A phenylalanine, flanked on its helix by a histidine and a tyrosine, marked the site on the target, a DUF5082 domain-containing protein from Rummeliibacillus. The starting design, a 72-residue minibinder, laid two helices across this surface. Every structure and outcome here was computed, and none was tested by experiment.

Target sequence: MSLAYYYALLREKQEQLRRLQACSNQLHLHQQEFIEYESNITQPTLSSKTWQGVLATKFDQTRHEQMLTKYRELDGQQFNSVYTVIAEKMSSLQSEISAIKEIIRSLEAARAAERAKSK

Starting binder: SLVEAFKKIRNTLAQLFESVKSDPKLKKIIIKIIDAMIDILDAVDEPDDEKKAKEELKEQLKKLKKKYENAS

Predicted structure:
């Protein structure tokens, strides 16, 4: 079993972790834009600034409340579930990386012991 | 599972389409979110029994992205 195999595997797992961290950071940035945009949908028209009929205003308010409910469900529950799962996958990758490093450390110690014998 | 969590987000974004399709700034934010979700699915190594569901979800996300891009 070669050191080269485990060094290649270590590099692969570290790159997977780096990519997942980077992609997760990008999702968080775009979610923050989404959260900050919420104020624009809580005031979706200028109808509160202009005179309108009661039925038109009530219908518009109902549509906005339904949209806001989905908006907040996305922000509060669905994204949080995603980040929890991503954190679990990153923790699993970190554990794999630690195990591979231990195997490499053991193989390097054995290699050094063999080299010392030839002196 | 990540695929199940992303399915919920995809479904909610699909339900939001009619409410937001005429807002160019919000459409752009949602398209960026969809792109980041696809990138995360590409970055995660899934067990064999979830690989099919992952590829199906990626196709659904690409279709939803196109729907948002084509809205006027």
């Amino acid at each position: 079993m070669s050191l080269a195999y485990y060094y290649a595997l270590l590099r692969e797992k570290q790159e997977q972790l780096r990519r997942l961290q980077a992609c997760s950071n990008q999702l968080h940035l775009h979610q923050q834009e989404f959260i900050e945009y919420e104020s624009n949908i809580t005031q979706p028209t200028l109808s509160s600034k202009t005179w309108q009929g009661v039925l038109a205003t009530k219908f518009d308010q109902t549509r906005h409340e339904q949209m806001l409910t989905k908006y907040r469900e996305l922000d509060g529950q669905q994204f949080n579930s995603v980040y929890t799962v991503i954190a679990e996958k990153m923790s699993s990758l970190q554990s794999e990386i630690s195990a591979i490093k231990e195997i490499i450390r053991s193989l390097e110690a054995a290699r050094a012991a063999e080299r010392a014998k030839s002196k | 599972s990540l695929v199940e969590a992303f399915k919920k987000i995809r479904n909610t974004l699909a339900q939001l389409f009619e409410s937001v399709k005429s807002d160019p700034k919000l459409k752009k934010i949602i398209i960026k979110i969809i792109d980041a979700m696809i990138d995360i699915l590409d970055a995660v190594d899934e067990p064999d029994d979830e690989k099919k569901a992952k590829e199906e979800l990626k196709e659904q996300l690409k279709k939803l992205k196109k729907k948002y891009e084509n809205a006027s």

The first variant made K8Q and S19M in the binder's first helix, where K8 had rested on target Q78 and S19 on target M67. It scored level with the start, which remained the running best. Q8 kept its contact and M19 added target Q66, while binder L26 lost target Y71. The charge at position 8 seemed dispensable.

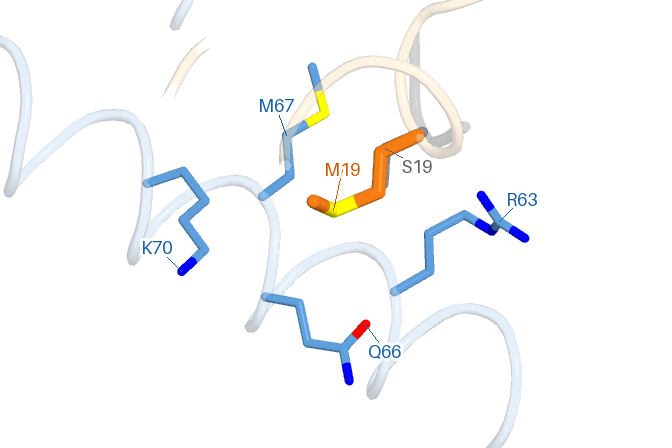
S19M, with the old side chain in gray, the new one in orange, and target R63, Q66, M67 and K70 in blue. These views use one predicted model apiece and draw its polar contacts as dashes; some don't hold up in repeat predictions, and the text doesn't count them.

K25T and A36W changed second-helix residues that had touched target Y37 and L27, respectively. The variant scored far below the start and could not be placed reliably on the target. Tryptophan may have been too large for the space beside L27, although the lost lysine could also have mattered.

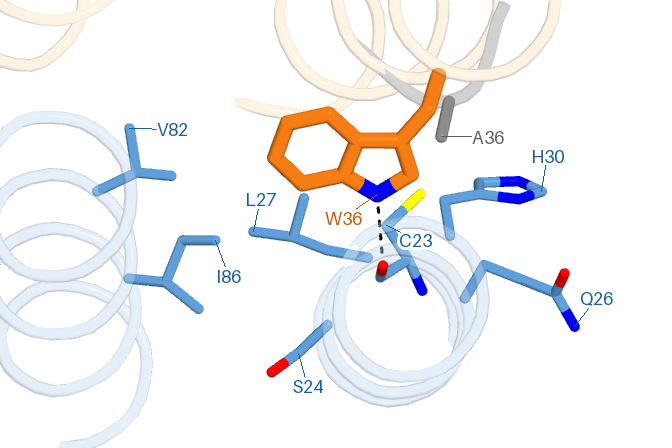
A36W near target C23, Q26, L27 and H30.

Next came L2Q and V44K. Binder L2 had lain against target V85 and K89, and V44, in a loop, against target L20 and K89. This pair scored far below the start, with no dependable binding geometry. Both substitutions made nonpolar contacts polar, and the new lysine may have been repelled by K89.

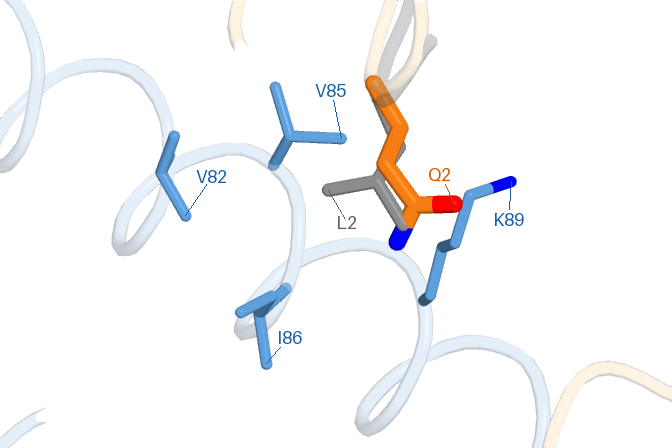
L2Q laid onto the earlier design's pose, near target V82, V85, I86 and K89.

I9A shortened a first-helix residue nestled among target L74, Q78, F79 and V82, and V44S replaced the valine against target L20 and K89. Together they scored below the start. The binder's placement became uncertain, plausibly because both substitutions removed hydrophobic surface.

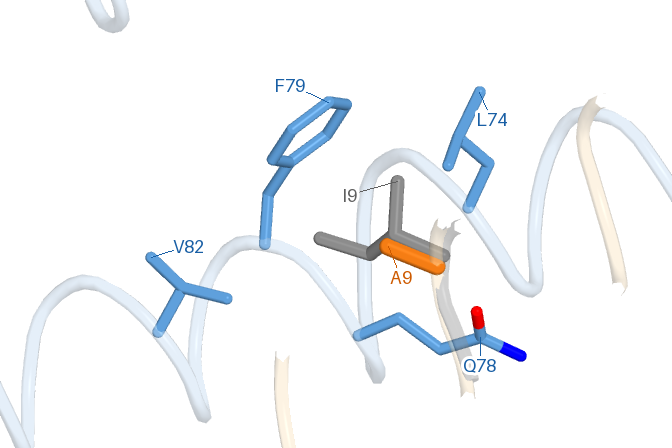
I9A among target L74, Q78, F79 and V82.

I9L altered the isoleucine in that same pocket, while A43M lengthened a second-helix residue touching target R19. The result scored far below the start, and no convincing complex emerged. Leucine matches isoleucine in size but branches differently, so the pocket may be sensitive to shape, though the methionine could equally have been responsible.

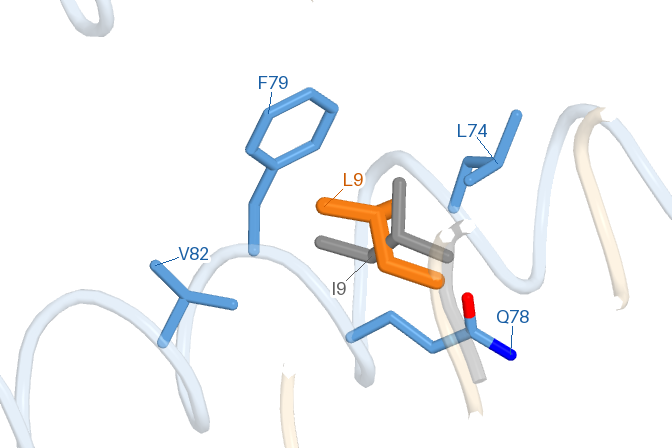
I9L among target L74, Q78, F79 and V82.

V20I and A36T modestly enlarged a residue on each helix. Binder V20 had touched target M67, and A36 target L27. This variant scored far above the start and became the running best. T36 reached target Q26 as well as L27, whereas I20 held no steady contact and binder L16 took up M67. A small branched side chain probably suited the space at position 36, but its effect was not separated from that of I20.

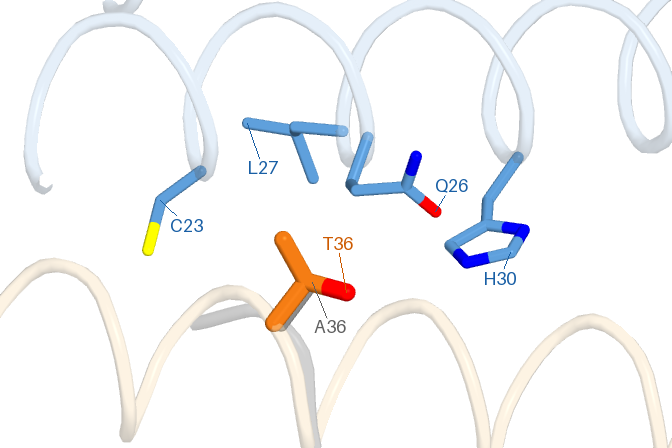
A36T beside target C23, Q26, L27 and H30.

On that background, I9H changed the residue against target L74, Q78, F79 and V82, and K32H replaced a second-helix lysine that lay on target H30 and formed a salt bridge with target E33. The variant scored far below the running best, with no trustworthy placement. Burying a polar ring in a largely hydrophobic pocket was a likely cost, as was giving up the charge pair.

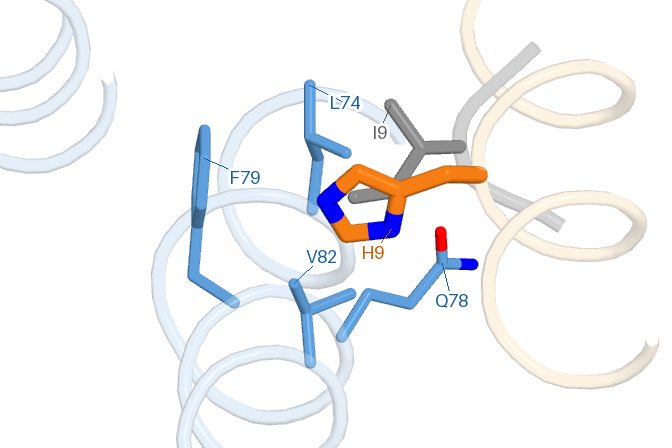
I9H with target L74, Q78, F79 and V82.

L2M and L26I exchanged a leucine on target V85 and a second-helix leucine among target F34, Y37 and Y71. These scored far below the running best, and the binding mode was left unresolved. Both positions stayed hydrophobic, which pointed to shape: branching near the backbone may have fitted the aromatic cluster poorly, though L2M could not be excluded.

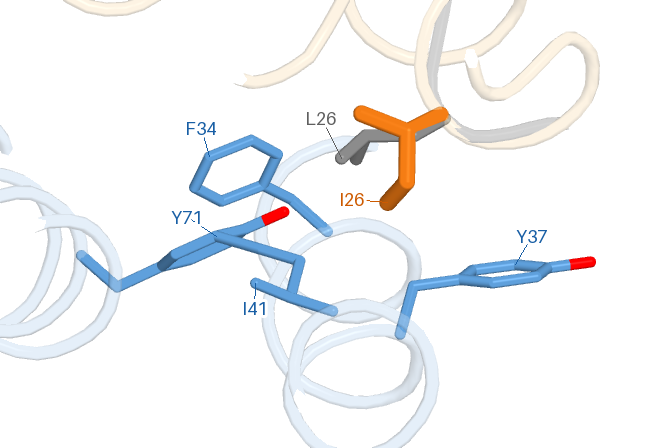
L26I near target F34, Y37, I41 and Y71.

D23H replaced the aspartate in the loop between the helices, which had hydrogen-bonded to target Y37, and A43T replaced the alanine on target R19. The pair scored above the running best, and both were carried forward. H23 kept the hydrogen bond and added target I41, while T43 added target L20 and a backbone hydrogen bond to target Q16. Binder T36 gained target C23, and binder D45 no longer sat near the like charge of target E12. Fuller packing at both ends of the second helix may explain the gain.

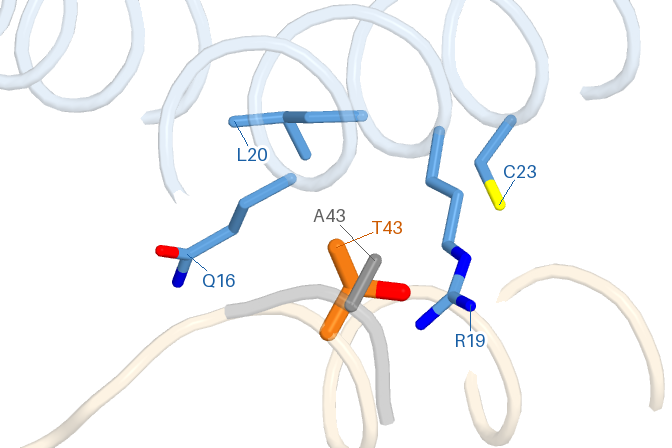
A43T beside target Q16, R19, L20 and C23.

S1N changed the binder's first residue, which only grazed target V85, and T43I changed the threonine against target Q16, R19 and L20. The variant scored about the same as the running best and was not kept. I43 retained the backbone hydrogen bond and added packing against target Q16 and C23. Binder I20 and I33 lost contacts with target M67 and F34, respectively, perhaps offsetting this.

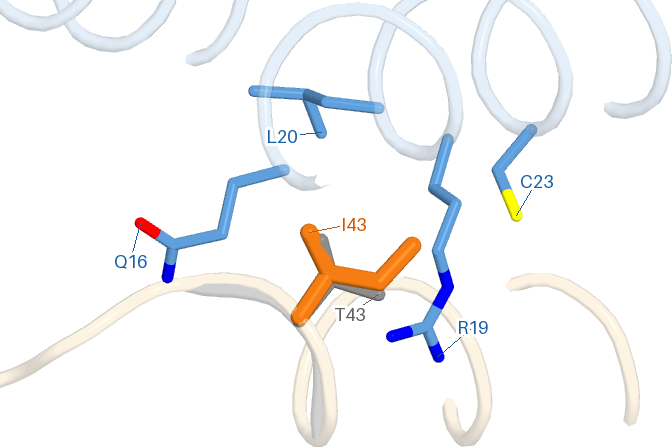
T43I beside target Q16, R19, L20 and C23.

In the middle of the second helix, I33Q and T36F replaced an isoleucine against target H30, F34 and F79 and a threonine against target C23, Q26 and L27. This combination scored far below the running best and gave no reliable docked arrangement. Glutamine may have been too polar for its aromatic neighbours, and phenylalanine, like tryptophan earlier, too bulky for position 36.

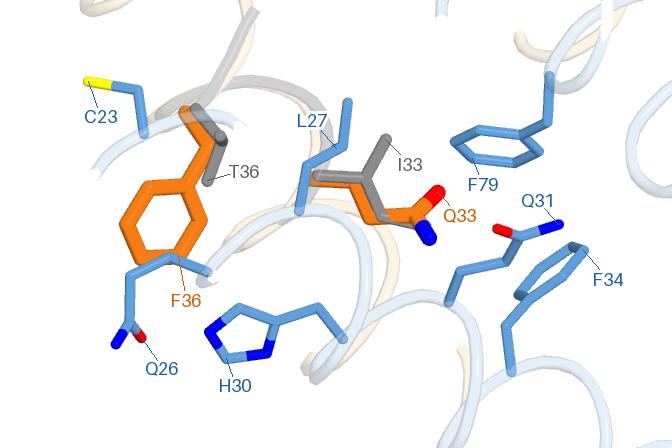
I33Q and T36F with target C23, Q26, L27, H30, F34 and F79.

T36A reverted the threonine on target C23, Q26 and L27, and V44P replaced the loop valine on target L20 and K89. The variant scored far below the running best. A36 touched only L27, and P44 met target Q16 in place of the valine's partners. Binder D45 lost its hydrogen bond to Q16, and binder K54 came near the like-charged K89. Thinner packing and a loop reshaped by proline could both have contributed.

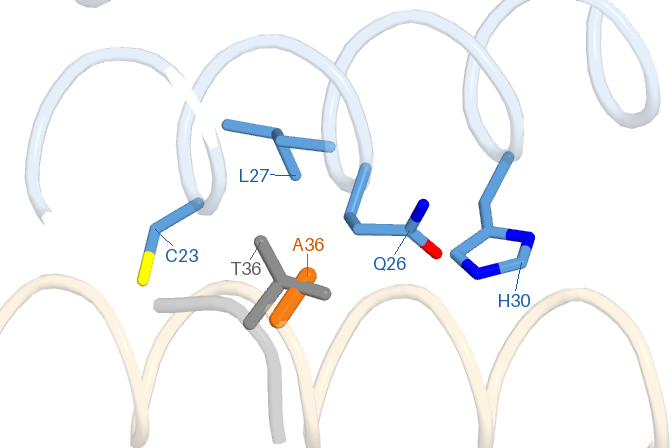
T36A beside target C23, Q26, L27 and H30.

L13H and I20Y put rings into the first helix, where L13 had touched target L74 and I20, in the running best, target M67. They scored on a par with that design and were set aside. Both new side chains met target F34, while binder T36 lost target C23. These positions appeared able to trade one partner for another at little net cost.

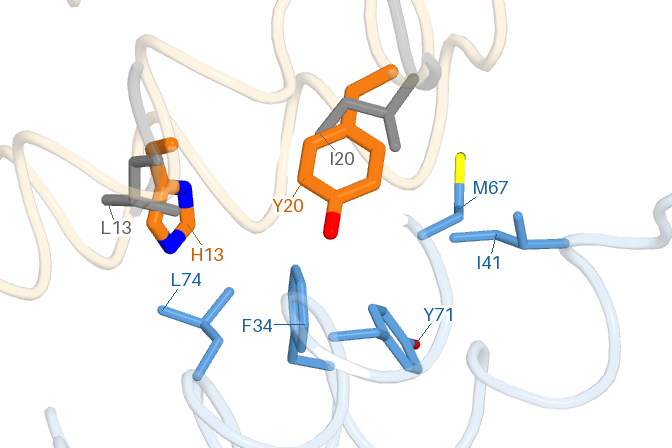
L13H and I20Y near target F34, I41, M67, Y71 and L74.

I29Y and K32I changed second-helix residues lying, respectively, across target E33, F34 and Y37 and on target H30. The pair scored far below the running best. Y29 no longer reached Y37, I32 stayed on H30, and binder D45 lost its hydrogen bond to target Q16. Tyrosine may have fitted less closely, and removing a positive charge near E33 may have added to the cost.

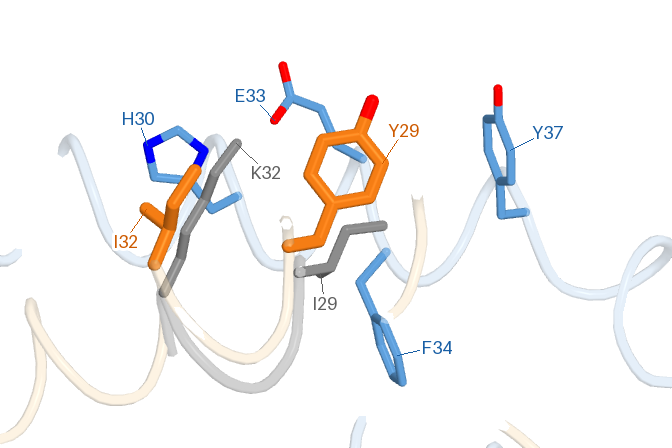
I29Y and K32I with target H30, E33, F34 and Y37.

F17Y altered a first-helix residue with no lasting target contact, and T43I again replaced the threonine against target Q16, R19 and L20. This variant scored above the running best and took its place. I43 lay against target Q16, R19, L20 and C23, keeping the backbone hydrogen bond, and Y17 stayed off the target. Binder L16 gained target Y71, binder S19 hydrogen-bonded to it, and binder I20 moved from target M67 to F34, which binder I33 left. Since T43I had brought no gain alongside S1N, Y17 may have helped indirectly by adjusting how the first helix sat.

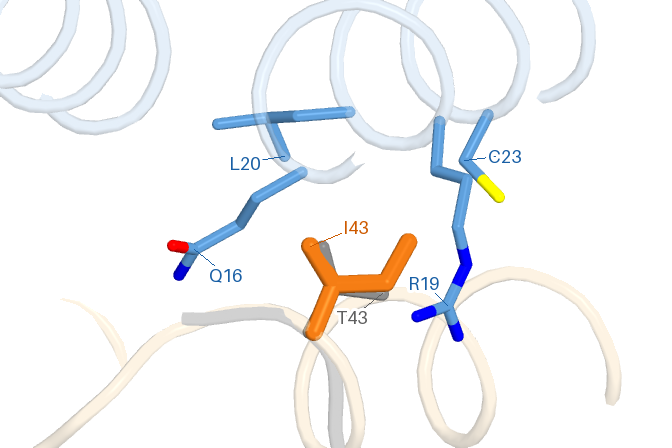
T43I with target Q16, R19, L20 and C23.

L16Y and L26Y enlarged the leucine on target K70 and Y71 and the leucine on target F34, Y37, E38 and I41. The double substitution scored below the running best. The tyrosines kept those partners and hydrogen-bonded to the backbones of K70 and E38, and Y16 also reached F34, but binder S19 lost its bond to Y71. The contacts alone did not readily explain the drop.

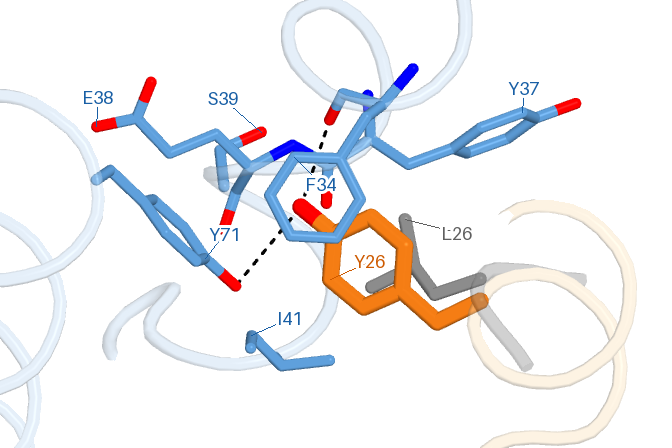
L26Y near target F34, Y37, E38, I41 and Y71.

I20E and I29L replaced isoleucines that both touched target F34, with I29 also spanning target E33 and Y37. This variant scored below the running best. E20 merely brushed target M67, L29 kept only E33, and binder H23 and L26 both lost target I41. A charge at one position and altered branching at the other probably loosened the packing around the target's aromatic rings.

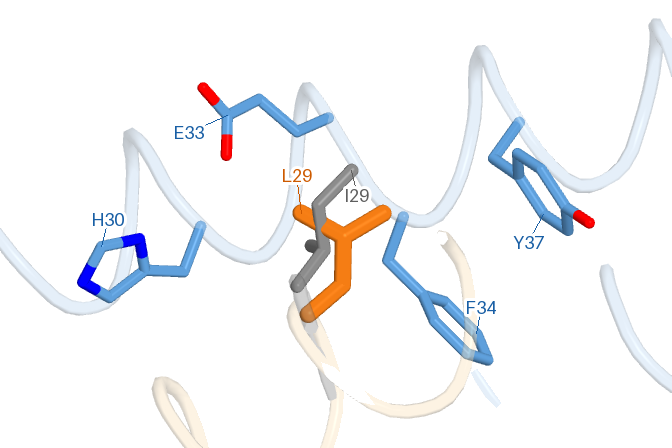
I29L beside target H30, E33, F34 and Y37.

A5S added a hydroxyl to a first-helix residue on target V82, and D39A trimmed a second-helix residue that only skimmed target C23. The variant scored even with the running best, which stayed in place. S5 kept V82 and hydrogen-bonded to target S81, while A39 remained marginal. The new bond may have done little more than replace one with water.

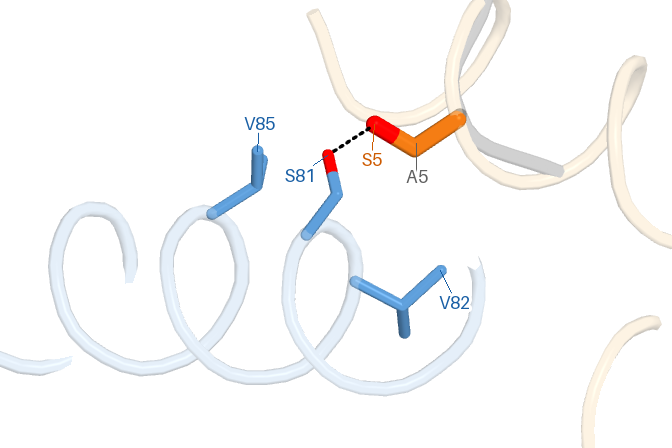
A5S near target S81, V82 and V85.

S1N, at the terminus that grazed target V85, was paired with S19Q, at the serine hydrogen-bonded to target Y71. The result scored much like the running best and was not adopted. N1 stayed peripheral, and Q19 exchanged the hydrogen bond for contact with target M67, apparently an even trade.

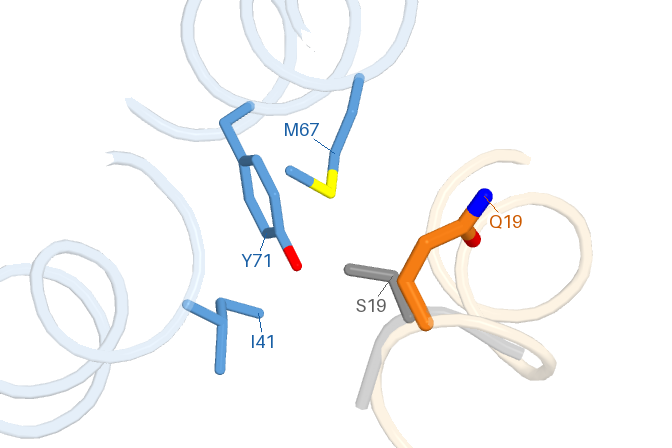
S19Q near target I41, M67 and Y71.

The best design overall carried F17Y, V20I, D23H, A36T and A43I. It scored far above the start, and its interface was predicted with confidence.

Final binder: SLVEAFKKIRNTLAQLYESIKSHPKLKKIIIKIIDTMIDILDIVDEPDDEKKAKEELKEQLKKLKKKYENAS

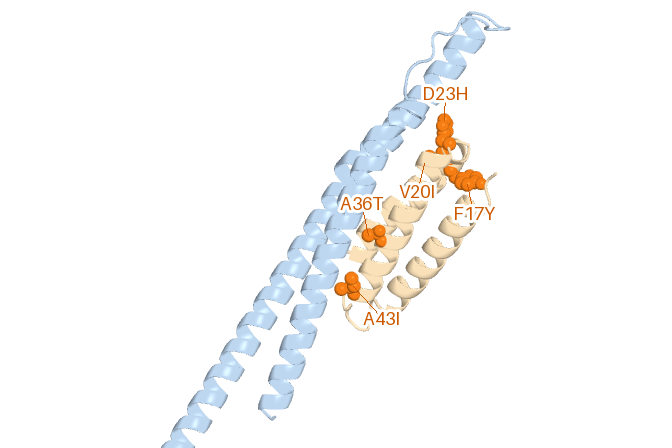
The final complex, with the target in pale blue, the binder in pale orange, and side chains that differ from the start as orange spheres.

The predictions favored a binder that met this target with closely fitted aliphatic side chains, though substitutions always came in pairs, so each preference is an inference. On the first helix, they favored isoleucine at position 9, against target L74, Q78, F79 and V82. Around the target's aromatic F34, Y37 and Y71, they favored leucine at binder positions 16 and 26 and isoleucine at 29, supported by I20 and by H23 on target I41. Further along, they favored binder I33 against target H30 and F79 with K32 beside it, a compact threonine at 36 against target C23, Q26 and L27, threonine or isoleucine at 43 by target R19 and L20, and valine at 44 by target L20 and K89.

Binder positions 1, 5, 8, 13, 19 and 39 tolerated the changes tried. For predicted binding, the things to avoid were large rings at 36, tyrosine at 16, 26 or 29, polar replacements at 2, 9, 33 or 44, a negative charge at 20 and proline at 44. Even exchanges between leucine and isoleucine at 9, 26 and 29 appeared only in variants that scored below the running best, suggesting that this surface wants a particular side-chain shape as well as hydrophobicity.